Designing a nanobody against a bacterial cyclophilin-like domain

The target is a bacterial cyclophilin-like domain-containing protein.

Target sequence: MQITVSTNGVSIAYELNDSTASKELYAQLPMTIEVEDYGGLEKIFYPPNKLATSDTPLVKKANVGTLAYYAPWGDVVMFYKGFGSASGLYELGHAVSGADQITSLSGTIQIEKSGD

Starting nanobody, numbered sequentially: EVQLVESGGGLVEAGGSLRLSCVASGLTVRRSAMAWFRQVPGQEREFVSHITPILGTTYYADSVKGRFTISRDNAKNAMYLQMNELKPDDTAVYYCAATRRKYIDIDDPNDYDFWGQGTQVTVSS

Structure prediction before any mutation:
Amino acid sequence: MQITVSTNGVSIAYELNDSTASKELYAQLPMTIEVEDYGGLEKIFYPPNKLATSDTPLVKKANVGTLAYYAPWGDVVMFYKGFGSASGLYELGHAVSGADQITSLSGTIQIEKSGD
Amino acid sequence: EVQLVESGGGLVEAGGSLRLSCVASGLTVRRSAMAWFRQVPGQEREFVSHITPILGTTYYADSVKGRFTISRDNAKNAMYLQMNELKPDDTAVYYCAATRRKYIDIDDPNDYDFWGQGTQVTVSS
């Protein structure tokens, strides 16, 4: 499963893992949604429906381009700096292109299935 | 500047109820991790309850589950603790705590950046 996150000439491609949370995110696409910068480490958005995390691996070490879900907040997290791990932080996938552009995401973003 | 102001403490007989309030300024309750802690003199602060930002998922210490309810009112920028079936062992100073930090241990007082002054709850037998 591959998704594309884009706005204003910025484009990031993510490869999703085969987890329950990733499948539930994929099933909600396409979406047009607001992105926020949080903590100088990540860009976040809140999917309209929360993701179930059964059979979903925890993040062991978040790196630039890690795609995660933080269940306590209910947000999808696009890391653009390294972070370790946290309770309730589940791995969804990783960037396969455009990771250096994650910091440029702002305002309204488009999230679409990339057709794999 | 962040300020947290607790109210609603007092003296109550065992089996009674109290409702604590925490009104915040300088931070938005809906977008902050919020918690109640309590402290008996000579002991460390004990985790009571936590409510997550946004979704408002609630967590409780085992000693208070089923008796205490944490909630919030985003319009009043306030958090509450409804305490039912109070026991003498619930006697403590109750503190409102908050942080904008995202990745925290919810039961660790050191992970919270902002604290209220505390409100005394005394449960008589």

All structures and binding effects described here are predicted by computation, and none has been measured.

Trial 1. Is the T52P variant predicted to bind less or more avidly than the starting design, our first parent? Result: Less avidly. T52, in CDR2, hydrogen-bonds to the backbone of target P72. Proline packs against target P72 and W73 but cannot donate that bond, and binder L55 loses touch with W73. The missing hydroxyl or a stiffer loop may be responsible.

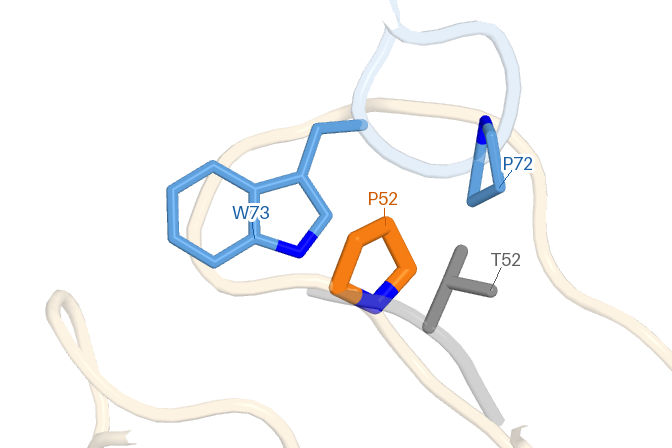
T52P beside target P72 and W73, with the old side chain gray, the new one orange and target residues blue. These views use one predicted model apiece and draw its polar contacts as dashes; the discussion ignores those that don't recur across predictions.

Trial 2. How do T52S, L55F and Y103M together rate for predicted binding? Result: Very harmful, most likely. The variant has no reliable pose. In the parent, Y103 of CDR3 hydrogen-bonds to target E42 and rests against Y70, F83, A86 and L89. Methionine offers neither ring nor hydroxyl, which makes it a suspect, though three swaps cannot be separated.

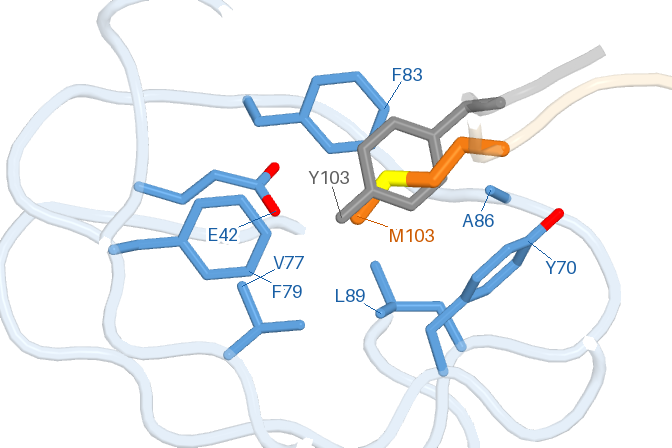
Y103M among target E42, Y70, F83, A86 and L89.

Trial 3. How does predicted binding shift, if at all, with R31L and I104T? Result: It shifts downward. R31, in CDR1, forms a salt bridge with target E36, whereas uncharged leucine finds no lasting partner. Binder position 104 only grazes target Y70 either way, so the lost bridge is the likelier cause.

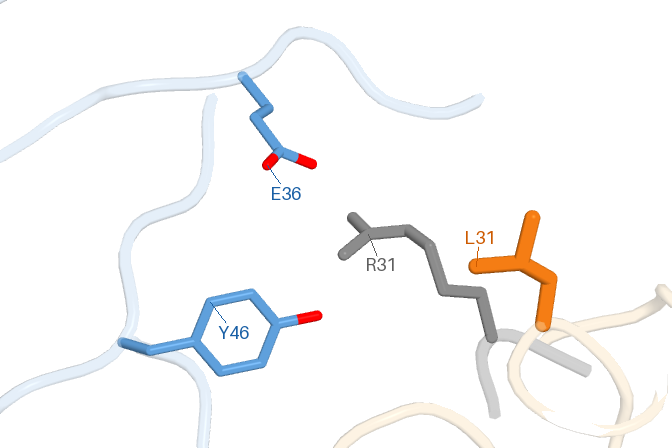
R31L near target E36 and Y46.

Trial 4. With P53W, L55T and K102V, is predicted binding increased, decreased or unchanged? Result: Greatly decreased, and the model cannot place the binder with confidence. The parent's K102, in CDR3, lies along target Y38, Y70 and W73 and forms salt bridges with E42 and D75. Short, neutral valine cannot do both jobs. The other swaps alter residues that touch target W73 and may contribute.

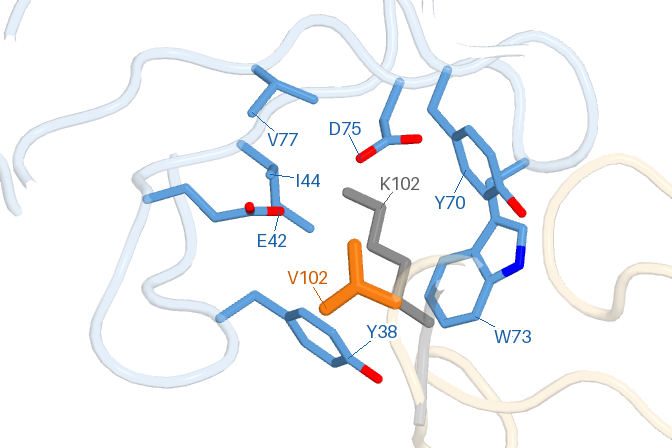
K102V amid target Y38, E42, Y70, W73 and D75.

Trial 5. Should R100P with Y103S bind less or more avidly than the parent? Result: Far less avidly, by prediction, with no dependable pose. Serine is too small to cover the surface that Y103 occupies. Binder R100 hydrogen-bonds through its backbone to target Y38, an arrangement proline could disturb. Either swap could be costly.

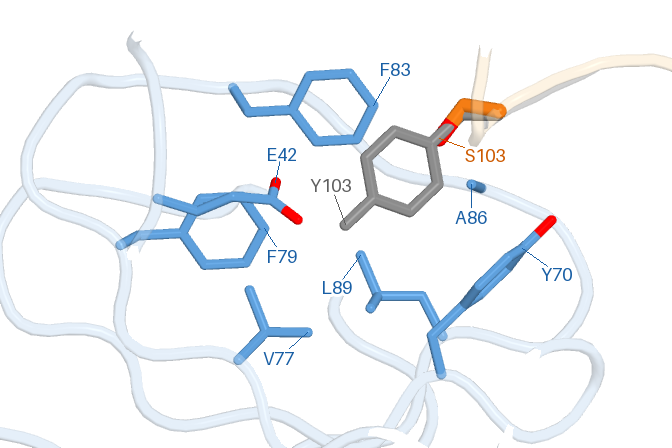
Y103S, laid onto the parent's pose, near target E42, Y70, F83 and L89.

Trial 6. How would you rate R31Y, L55F and T57D for predicted binding? Result: Harmful, most likely. Binder D57 gains a salt bridge with target K50, and F55 trades target W73 for K50 while keeping G74. Y31, however, loses the bridge to target E36 and makes no stable contact. A new charge pair evidently does not guarantee a net gain.

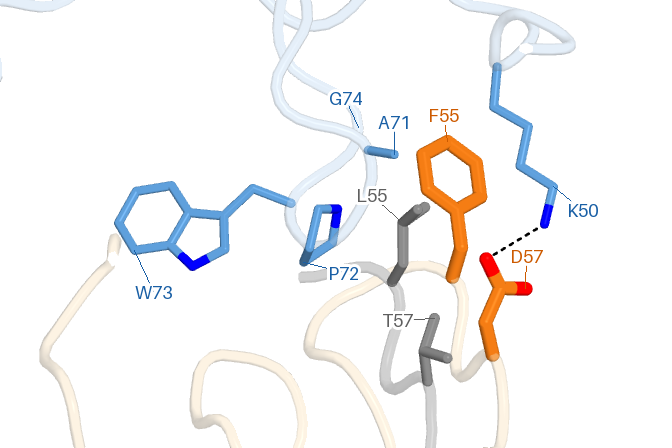
L55F and T57D near target K50, P72, W73 and G74.

Trial 7. Which way does predicted binding move with I54V, L55V and K102T? Result: Sharply downward, leaving no trustworthy pose. The valines shorten CDR2 side chains that touch target Y46, W73 and G74. Threonine removes the positive charge between target E42 and D75, plausibly the greater loss, although it is not tested alone.

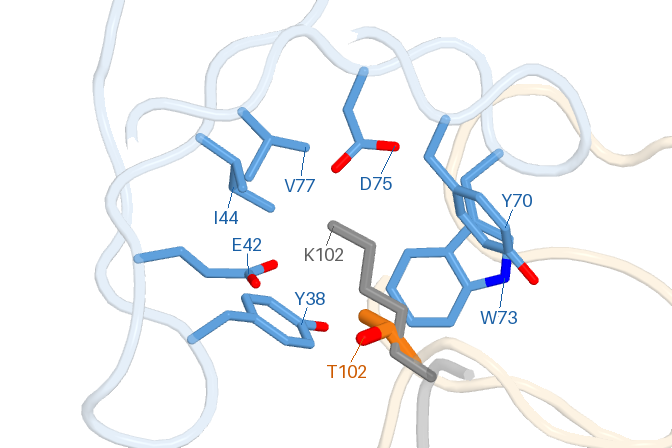
K102T amid target Y38, E42, Y70, W73 and D75.

Trial 8. Does T57I leave predicted binding increased, decreased or unchanged? Result: Greatly increased, and this variant becomes the parent. T57 merely brushes target P72, while isoleucine packs against W73, a natural partner for a nonpolar side chain. Its CDR2 neighbors adjust: T52 moves from target P72 to W73, L55 moves from W73 to Y46, and Y59 takes over the hydrogen bond to the P72 backbone. The gain belongs to this swap but may reflect the whole rearrangement.

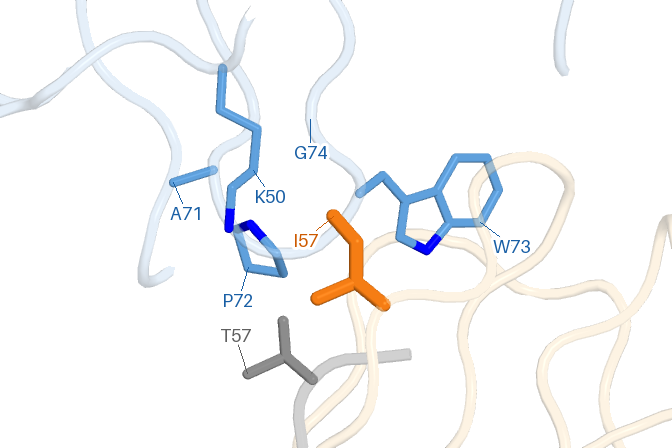
T57I beside target K50, P72 and W73.

Trial 9. Is the variant with R31H and P53M expected to bind less or more avidly? Result: About equally avidly, so the parent stays. H31 hydrogen-bonds to target E36 and packs against Y38 and W73, while binder R30 supplies a replacement salt bridge to E36. M53 gives up proline's contact with target W73, and binder Y59 exchanges its hydrogen bond to P72 for packing. Gains and losses appear to cancel.

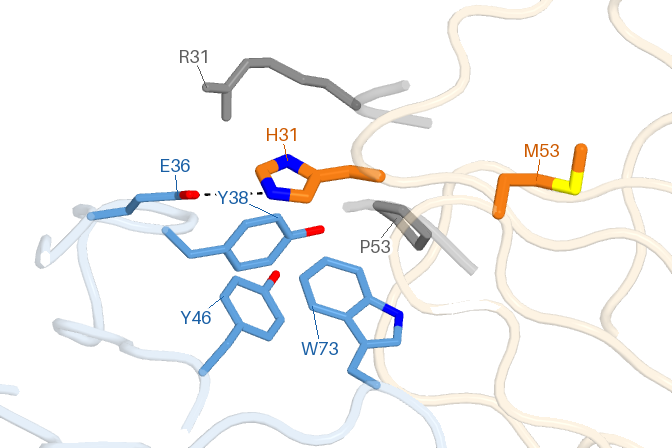
R31H and P53M near target E36, Y38, Y46 and W73.

Trial 10. How does Y103E rate as a change to predicted binding? Result: Very harmful, most likely, with no convincing pose. This lone swap shows that position 103 matters in itself. Glutamate removes the ring from a largely nonpolar site and would bring a negative charge near target E42, which probably repels it.

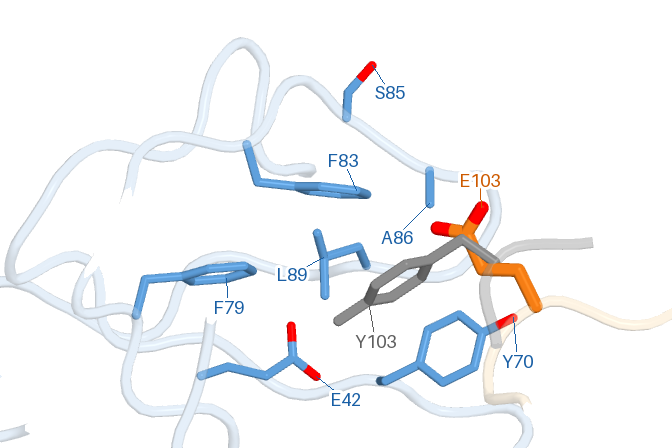
Y103E among target E42, Y70, F83, A86 and L89.

Trial 11. What shift in binding is predicted for I57M with I104K? Result: A large shift downward. M57 rests against target K50 in place of W73, suggesting that flexible methionine fits less well than branched isoleucine. K104, like its predecessor, scarcely meets target Y70, but its added charge could also carry a cost.

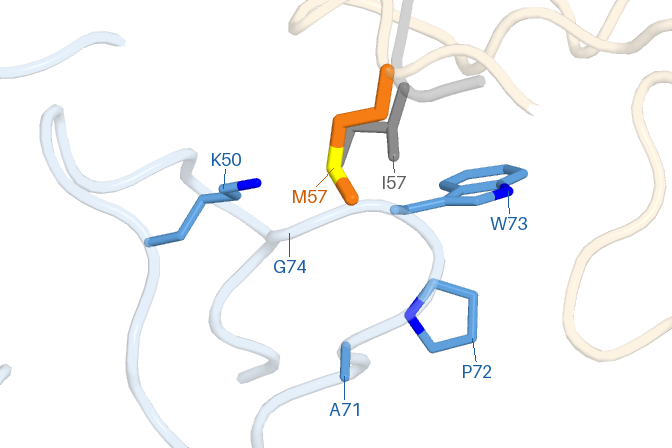
I57M beside target K50, P72 and W73.

Trial 12. Do L55V, I57T and I104V increase, decrease or preserve predicted binding? Result: They greatly decrease it. The restored T57 hydrogen-bonds to the backbone of target P72 but gives up W73. V55 keeps target Y46 and exchanges G74 for W73, and V104 stays peripheral. Undoing the swap from trial 8 is the simplest explanation.

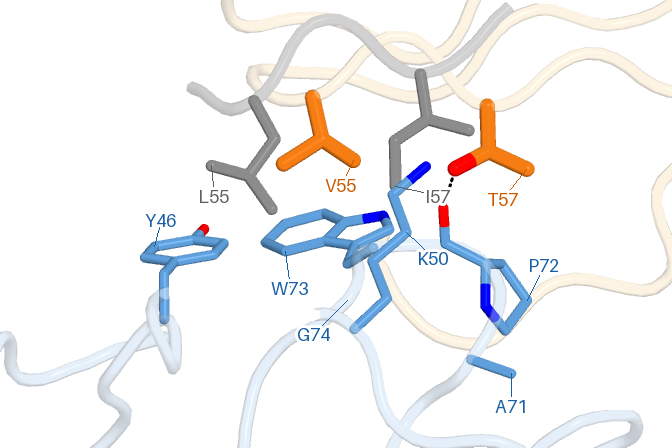
L55V and I57T near target Y46, P72, W73 and G74.

Trial 13. Would T52S, I54V and D105E make binding less or more avid? Result: More avid, by prediction, and all three carry forward. S52 keeps target W73 and recovers the hydrogen bond to the P72 backbone, while V54 retains Y46. In CDR3, the longer E105 reaches target S87 with a hydrogen bond that D105 lacks. Binder I57 loses W73, and Y59 switches from bonding to packing at P72. No swap can claim the gain alone.

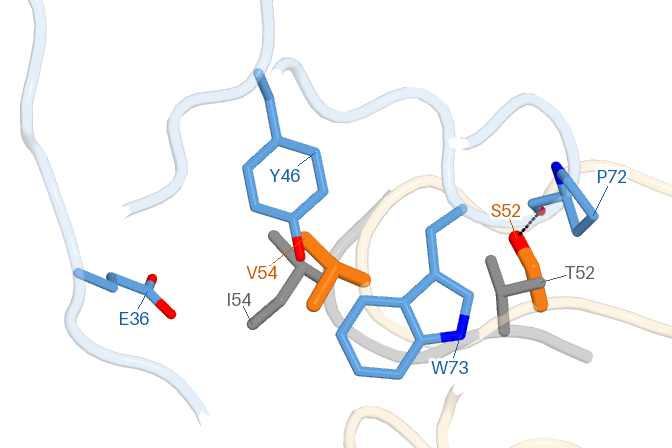
T52S and I54V near target Y46, P72 and W73.

Trial 14. How do L55V and I106M rate for predicted binding? Result: Beneficial, most likely, and the pair enters the parent. M106, in CDR3, packs against target P72, where I106 has no regular contact. V55 keeps target Y46 but releases G74, and binder I57 regains W73. The added nonpolar packing may explain the gain, and valine is at least tolerated at 55.

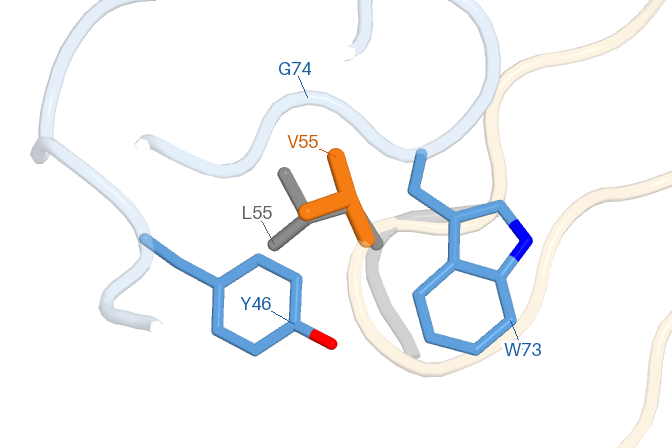
L55V beside target Y46, W73 and G74.

Trial 15. Where does predicted binding go with S52N, R101K and I104V? Result: Steeply downward. N52 preserves serine's contacts, K101 loses only a faint touch on target Y38 and W73, and V104 changes little. These local contacts do not explain the drop. Elsewhere, binder R31, V54 and I57 lose target E36, Y46 and K50, respectively, suggesting that the loops sit differently.

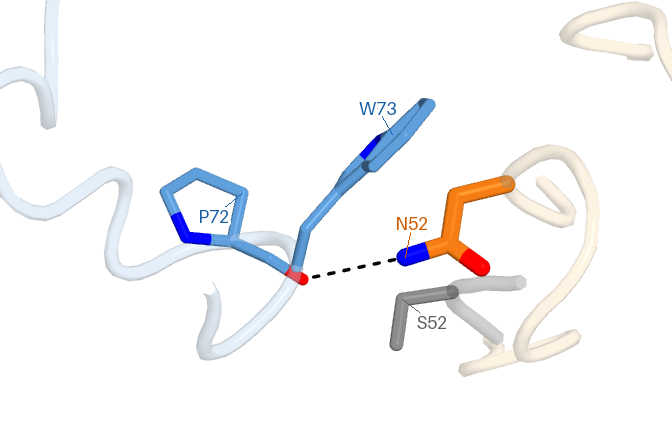
S52N beside target P72 and W73.

Trial 16. Would you class predicted binding with Y59K and Y103G as increased, decreased or unchanged? Result: Greatly decreased. G103 makes a backbone hydrogen bond to target Y70 but loses all the tyrosine's packing and its bond to E42. K59 leaves target P72. Binder S52, K102 and E105 also lose hydrogen bonds, so removing both rings seems to loosen the wider interface.

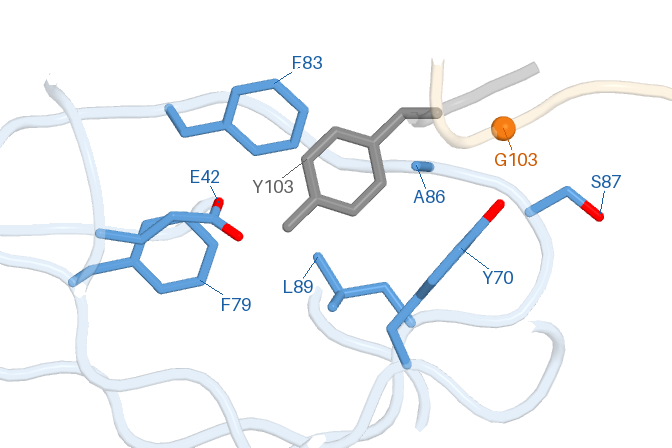
Y103G among target E42, Y70, F83, A86 and L89.

Trial 17. Are S52V, P53A and E105D predicted to make binding less or more avid? Result: Far less avid. V52 keeps target W73 but has no hydroxyl for the P72 backbone, which binder Y59 bonds instead. A53 still touches target W73, and D105 still bonds to S87. As in trial 15, contacts with target E36, Y46 and K50 disappear, so a shifted CDR2 is a plausible cause.

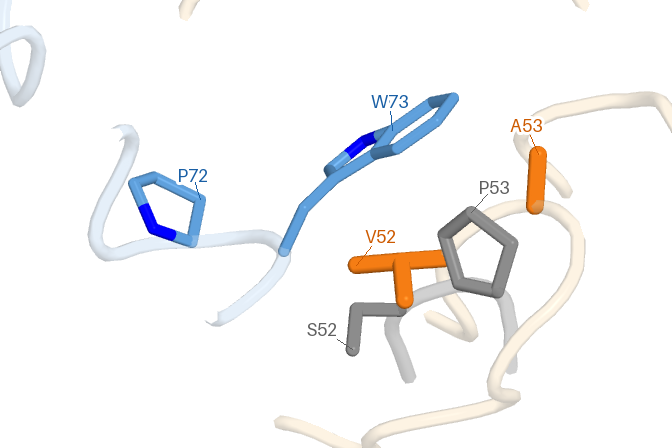
S52V and P53A beside target P72 and W73.

The best design is the one from trial 14, carrying T52S, I54V, L55V, T57I, D105E and I106M. It is predicted to bind far better than the start, with a confidently modelled interface.

Final sequence: EVQLVESGGGLVEAGGSLRLSCVASGLTVRRSAMAWFRQVPGQEREFVSHISPVVGITYYADSVKGRFTISRDNAKNAMYLQMNELKPDDTAVYYCAATRRKYIEMDDPNDYDFWGQGTQVTVSS

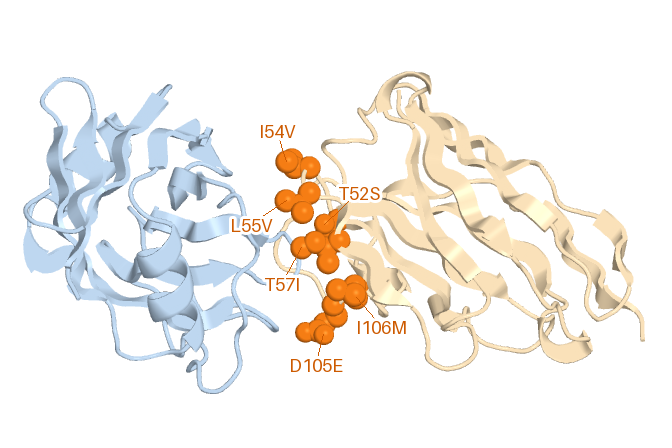
The final complex, with the target pale blue, the binder pale orange and side chains that differ from the start as orange spheres.

The predictions favor keeping two anchors in CDR3. Binder position 103 wants tyrosine, with its ring against target Y70, F83, A86 and L89 and its hydroxyl available to E42. Position 102 appears to want lysine, long enough to pass the target's aromatic rings and charged to meet E42 and D75, though its replacements always come with other swaps. In CDR1, a positive or hydrogen-bonding partner for target E36 is favored, as R31 provides.

Around target P72 and W73, the predictions favor compact nonpolar packing, most clearly from isoleucine at binder position 57. The best design also has a small hydroxyl side chain at 52, proline at 53, valines at 54 and 55 against target Y46, Y59 and M106 against P72, and E105 reaching S87, none of them tested alone. They argue against shrinking or acidifying 103, removing the charge at 102, leaving target E36 unpaired, putting proline at 52 or returning 57 to threonine.